Q: The target is an MmpS family membrane protein from Streptomyces, and the sequence shown may be only one domain of it.
Target sequence: MLDTGDDRADKESAVPTAAVTYEVLGEGTADITYRGDGDDDRADTVKNAELPWKKTVDVPLGTAPVISITLGEKGGEASCTLAVRGKHVQRSTASGAYGRSTCTTELSAPEPSAPTEETG
Starting nanobody: EVQLVESGGGVVQPGGSLRLSCVASRINYRLDAMAWYRQTPGNQRDWLATIISDGFTAYADSVKGRFTVSRDNAKNTVYLQMNSLRPEDTALYYCRDEIGGYWGQGTLVTVSS
Every structure and every binding effect discussed here is computed, not measured at the bench. The first mutation is S53F, in CDR2, counting residues sequentially along the chain. It swaps a small polar serine for a large aromatic phenylalanine. How does the mutant compare with the starting design?

A: The predicted effect is negative, so the starting design stays the running best. In that design, the binder's Ser53 makes only slight contact with the target's Ala64 and Glu106. Phe53 packs against both, so the mutant loses ground despite touching more of the target. The contacts don't explain this. One possible reason is that a bulky, nonpolar ring is a poor neighbour for the charged Glu106.

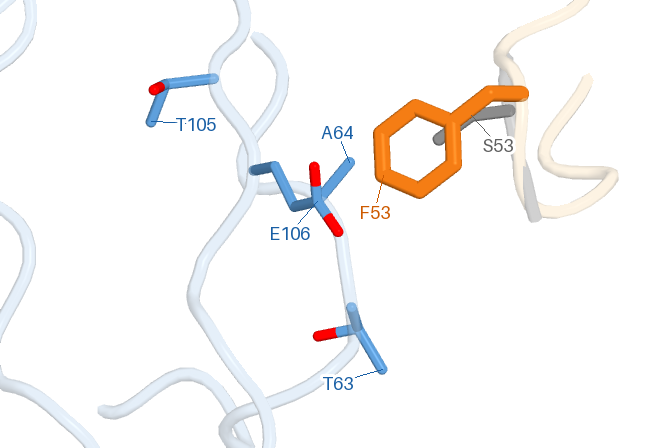
Close-up of S53F near the target's Ala64 and Glu106, with the old side chain in gray, the new one in orange and the target's residues in blue. These views use one predicted model apiece and draw its polar contacts as dashes; the text goes by what most predictions agree on, which may be fewer bonds.

Q: Next is I99Y, in CDR3, made on the same starting design. Isoleucine is nonpolar and branched, while tyrosine is larger and carries a hydroxyl on an aromatic ring. What happens?

A: Predicted affinity decreases by a large margin, and the mutation is dropped. Ile99 of the running best packs against Thr104, which lies in a strand of the target. With Tyr99, the model no longer settles on a trustworthy placement of the binder, so no new contacts can be read. The larger side chain may simply not fit where isoleucine does.

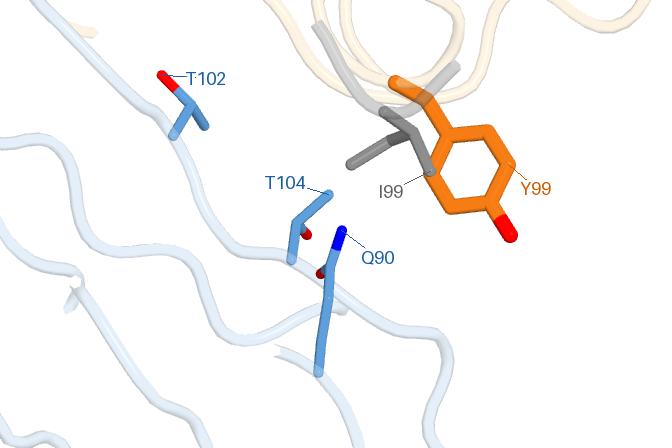
Close-up of I99Y near the target's Gln90, Thr102 and Thr104.

Q: What about D54Y in CDR2, which replaces a short, negatively charged side chain with a big aromatic one?

A: This mutant scores far below the running best, which remains the starting design. There, the binder's Asp54 forms a salt bridge with Arg35, in a loop of the target. Tyrosine has no negative charge to offer that arginine, which probably accounts for at least part of the loss. The prediction gives no reliable pose for the mutant, so what Tyr54 does instead is unknown.

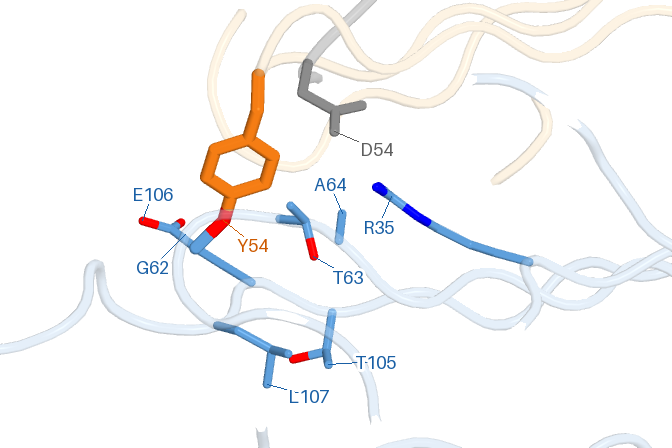
Close-up of D54Y near the target's Arg35, Thr63 and Ala64.

Q: Now D32L, in CDR1. It also removes an aspartate, this time in favour of a nonpolar leucine. Does it fare the same way?

A: No, the mutant is a better predicted binder, and D32L is carried forward in the new running best. The surroundings differ from those of Asp54. Asp32 sits close to the target's Glu106, so two negative charges face each other. Leu32 packs against Glu106 instead, and the binder's Ser53 gains a hydrogen bond to that same glutamate. Relief from the repulsion between like charges is the likely reason.

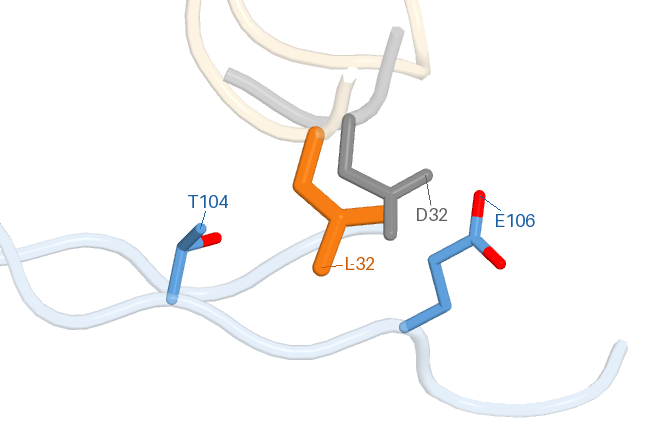
Close-up of D32L near the target's Thr104 and Glu106.

Q: With Leu32 in place, take E98Y in CDR3, which trades a negative charge for an aromatic ring. Where does it land?

A: Far below the running best in predicted affinity, so Glu98 stays. In the running best, Glu98 forms a salt bridge with Arg100, on a strand of the target. Tyrosine cannot make that ionic pair, and its loss may weigh heavily. The mutant's modelled complex is too uncertain to show what Tyr98 would touch.

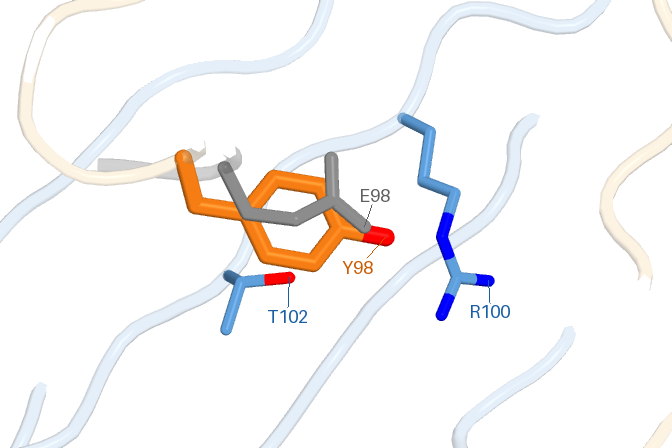
Close-up of E98Y near the target's Arg100 and Thr102, with the mutant laid onto the earlier design's pose.

Q: R30P comes next, in CDR1. It replaces a long, positively charged arginine with a compact, uncharged proline. What is the effect?

A: Essentially none: the mutant scores level with the running best, which is kept unchanged. Yet the contacts do shift. Arg30 forms a salt bridge with the target's Glu106, while Pro30 just grazes that residue. Ser53 also loses its hydrogen bond to Glu106, and Leu32 now packs against the target's Thr104. That new packing may offset what is lost, or the salt bridge may contribute little to predicted binding in the first place.

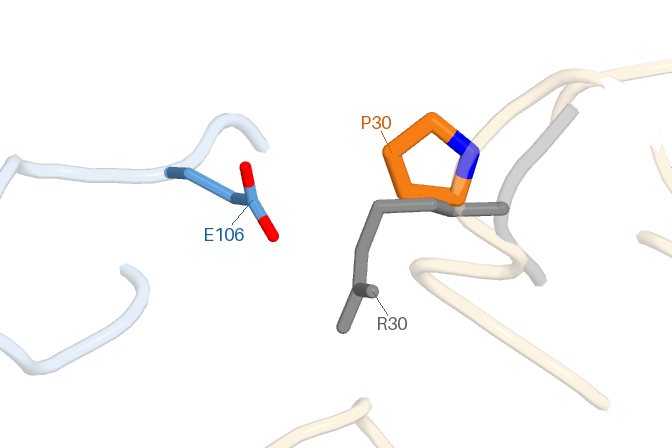
Close-up of R30P near the target's Glu106.

Q: Back to position 54 with D54E. Glutamate keeps the negative charge and adds one carbon to the side chain. Is that close enough?

A: Not quite, as predicted affinity decreases, though less drastically than with tyrosine here. The running best keeps Asp54, whose side chain does three things: it forms the salt bridge with Arg35, packs against Thr63 and hydrogen-bonds to the backbone of Ala64. Glu54 retains the first two and loses the third. The longer side chain is perhaps less well placed for that hydrogen bond, so charge alone doesn't seem to be enough.

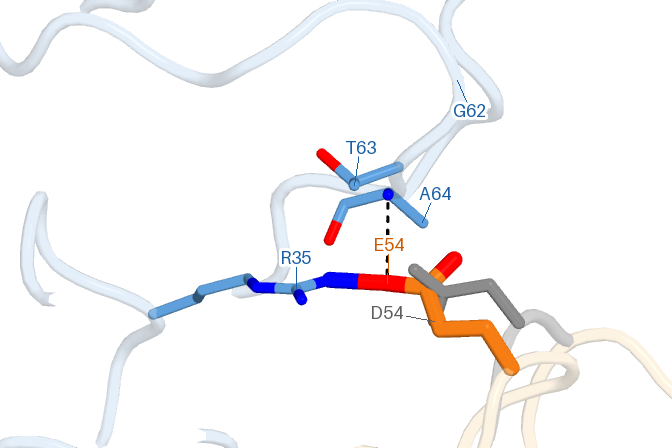
Close-up of D54E near the target's Arg35, Thr63 and Ala64.

Q: Consider T50L in CDR2, where a small polar threonine becomes a larger nonpolar leucine.

A: The predicted effect is positive, and this mutant, carrying both D32L and T50L, becomes the running best. Thr50 makes only marginal contact with the target's Arg100. Leu50 sits near Val66 and Ser68 instead, though its own contact is still light. Its neighbour Ile52 now packs against Ala64 as well as Val66. A nonpolar side chain probably suits the company of Val66 better than threonine does.

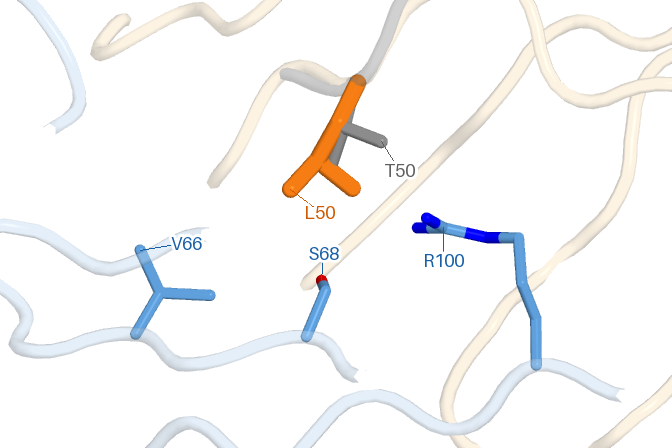
Close-up of T50L near the target's Val66, Ser68 and Arg100.

Q: The next mutant carries two mutations in CDR2: L50S, which puts a small polar residue at position 50, and F56R, which turns an aromatic residue into a positively charged one. How do they do together?

A: The pair is a much poorer predicted binder than the running best, and neither mutation is kept. Phe56 has broad contacts, packing against the target's Arg35, Asp41, Arg42, Ala43 and Val66, whereas Leu50 only skims Val66 and Ser68. The mutant has no dependable pose. An arginine at position 56 would bring positive charge towards Arg35 and Arg42, a plausible problem, but the two mutations were made together and their shares can't be separated.

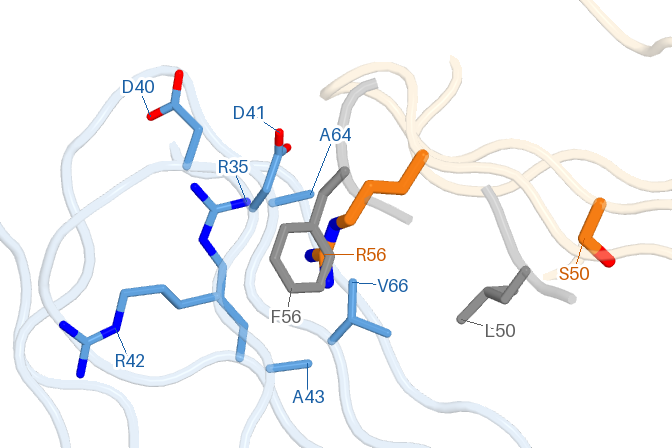
Close-up of F56R and L50S near the target's Arg35, Asp41, Arg42, Ala43 and Val66.

Q: Another double mutant combines R30Y in CDR1 with F56M in CDR2. Methionine is nonpolar like phenylalanine, but flexible and not aromatic. What is predicted?

A: A large drop in affinity, so the running best stands. Oddly, much of the interface survives. Tyr30 swaps the salt bridge with the target's Glu106 for a hydrogen bond and packing, and Leu32 gains packing against Thr104. Met56 still packs against Arg35, Asp41, Ala43 and Val66, losing only Arg42. These contacts don't account for so large a fall, and nothing here shows which mutation is responsible.

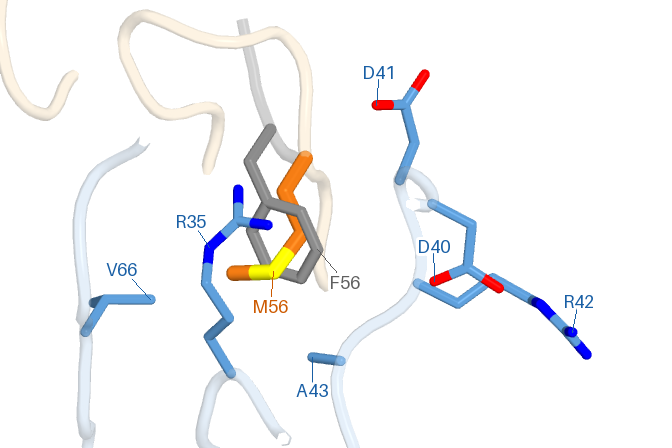
Close-up of F56M near the target's Arg35, Asp41, Arg42, Ala43 and Val66.

Q: Then I52W with F56N, both in CDR2. One enlarges a nonpolar side chain, and the other makes an aromatic position small and polar.

A: Predicted affinity again decreases sharply, and both mutations are dropped. In the running best, Ile52 packs against the target's Ala64 and Val66, and Phe56 covers its wide patch around Arg35 and Ala43. The model can't place the double mutant with any certainty. Asparagine offers less nonpolar surface than phenylalanine, and tryptophan may be too large for its spot, but the pair can't be untangled.

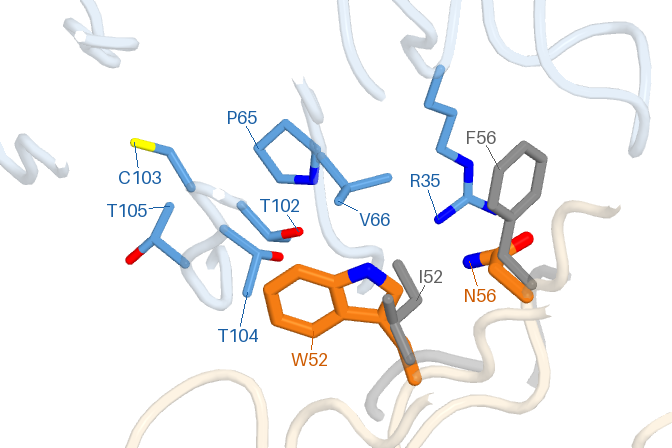
Close-up of I52W and F56N near the target's Arg35, Val66 and Thr104, with the mutant laid onto the earlier design's pose.

Q: E98Q returns to CDR3 on its own. Glutamine is nearly the same size as glutamate and can still form hydrogen bonds, but it is neutral. Is the charge needed?

A: It appears so, because the mutant scores far below the running best. Glu98 both forms a salt bridge with the target's Arg100 and hydrogen-bonds to Thr102. Gln98 keeps the hydrogen bond and even packs against Thr102, but the salt bridge is gone. With size almost unchanged, the missing negative charge is the most likely cause.

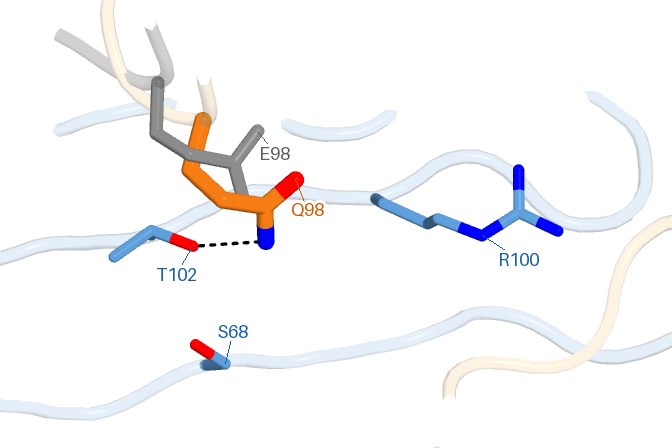
Close-up of E98Q near the target's Ser68, Arg100 and Thr102.

Q: G100Y, also in CDR3, replaces the smallest residue with a large aromatic one. Does the added bulk matter?

A: Hardly: the prediction is about the same as for the running best, which keeps its glycine. Neither Gly100 nor Tyr100 holds any steady contact with the target. A side chain that doesn't reach the target would be expected to change little.

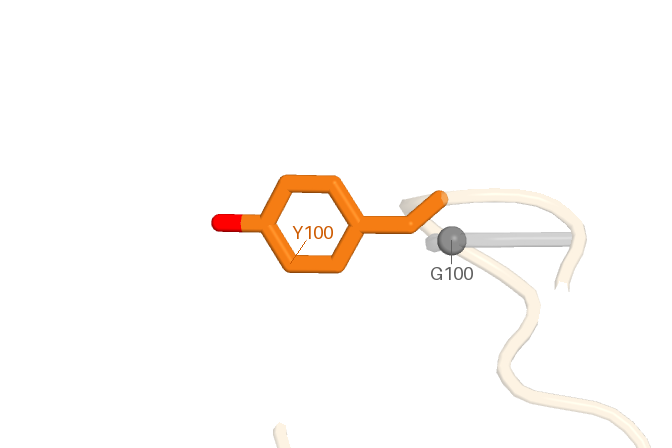
Close-up of G100Y, with no target residue close enough to be drawn.

Q: F56S now changes position 56 alone, from a large aromatic residue to a small polar one.

A: The predicted effect is strongly negative, and here it belongs to this position only. Phe56 packs against the target's Arg35, Asp41, Arg42, Ala43 and Val66. Serine is too small and polar to replace that much nonpolar surface, which is the probable reason for the loss. The mutant's placement on the target is too unsure for its contacts to be read.

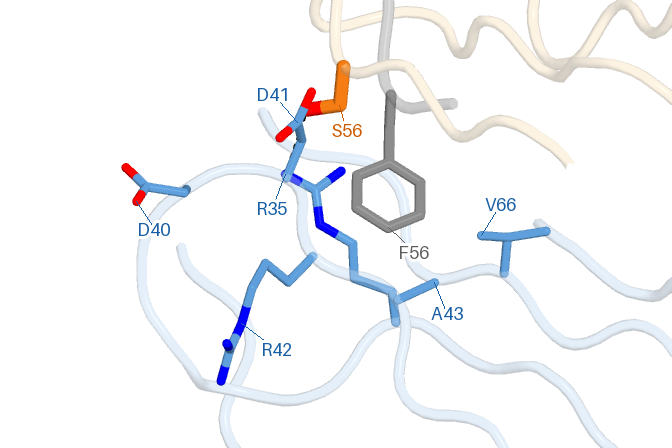
Close-up of F56S near the target's Arg35, Asp41, Arg42, Ala43 and Val66.

Q: What of F56Y together with E98R? The first keeps the aromatic ring and adds a hydroxyl, while the second reverses a charge in CDR3.

A: Together they make a far poorer predicted binder, and the running best is unchanged. Glu98 pairs with the target's Arg100, so Arg98 would set positive against positive. That repulsion is a reasonable suspect, especially as neutral residues at position 98 also fare badly. No clear pose emerges for the mutant, and the effect of F56Y by itself remains unknown.

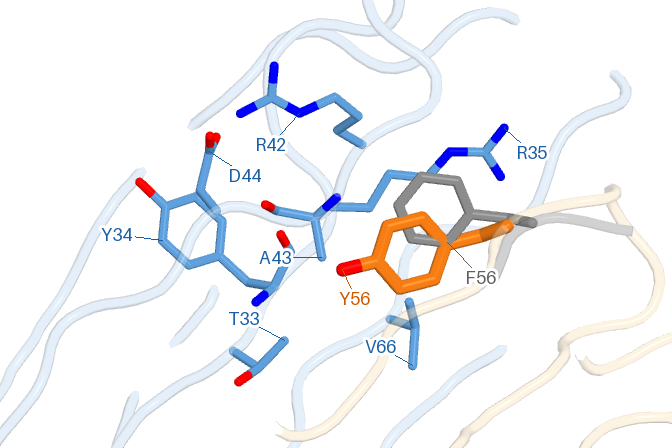
Close-up of F56Y near the target's Arg35, Arg42, Ala43 and Val66, with the mutant laid onto the earlier design's pose.

Q: A further double mutant joins A58M, in CDR2, to G100Y, seen before on this same running best. Methionine is a much longer nonpolar side chain than alanine.

A: This mutant scores above the running best and replaces it. Ala58 makes only faint contact with the target's Thr33 and Ala43, whereas Met58 packs against Thr33, Tyr34, Ala43 and Val66. Tyr100 still has no steady contact. Arg30 adds packing against Glu106, while Ser53 loses its hydrogen bond to Glu106 and Ile99 its packing against Thr104. Since G100Y alone changes almost nothing, the gain most likely comes from Met58's larger nonpolar surface, though some interplay can't be excluded.

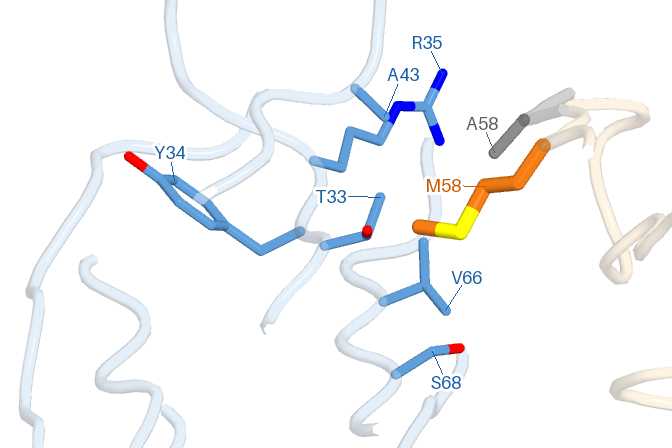
Close-up of A58M near the target's Thr33, Tyr34, Ala43 and Val66.

Q: Which design is best overall, and how far is it from the start?

A: That last mutant is the overall best, and it is predicted to bind far better than the starting design. It carries D32L, T50L, A58M and G100Y.
Final design: EVQLVESGGGVVQPGGSLRLSCVASRINYRLLAMAWYRQTPGNQRDWLALIISDGFTMYADSVKGRFTVSRDNAKNTVYLQMNSLRPEDTALYYCRDEIYGYWGQGTLVTVSS

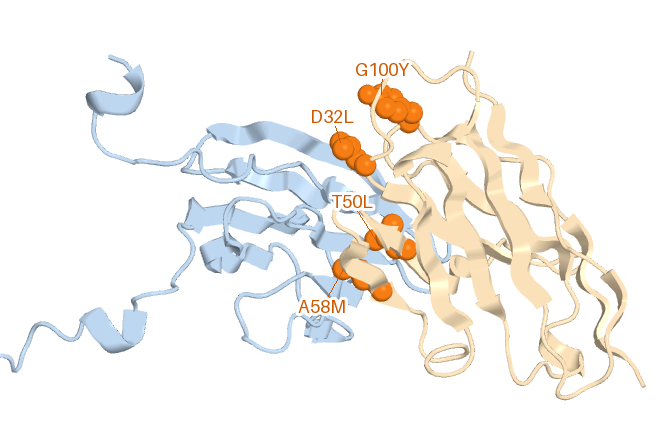
The whole final complex, with the target in pale blue, the binder in pale orange and the side chains that differ from the start as orange spheres.

Q: So what does this target want from a binder?

A: The predictions favor a nonpolar CDR2 surface framed by well-placed charges. Position 56 matters most clearly: phenylalanine covers the patch from Arg35 to Ala43 and Val66, and serine alone costs a great deal. Every other replacement there also fails, but always alongside a second mutation. Nearby, leucine at 50 and probably methionine at 58 help by adding nonpolar character around Val66. Isoleucine at 52 packs there too, though its only replacement came in a pair.

Charges need the right partner. Position 54 favors aspartate specifically, facing Arg35 and Ala64, since even glutamate does worse. Position 98 favors glutamate, because neutral substitutes lose heavily near Arg100. Near the target's Glu106, avoid a negative charge at position 32, where leucine is better. Arginine at 30 can pair with Glu106, but proline does about as well.

Bulk is no gain in itself. Phenylalanine at 53 and tyrosine at 99 both lower predicted affinity, and tyrosine at 100 is neutral on its own. What the predictions reward is nonpolar surface where the target is nonpolar, and a negative charge where it offers an arginine.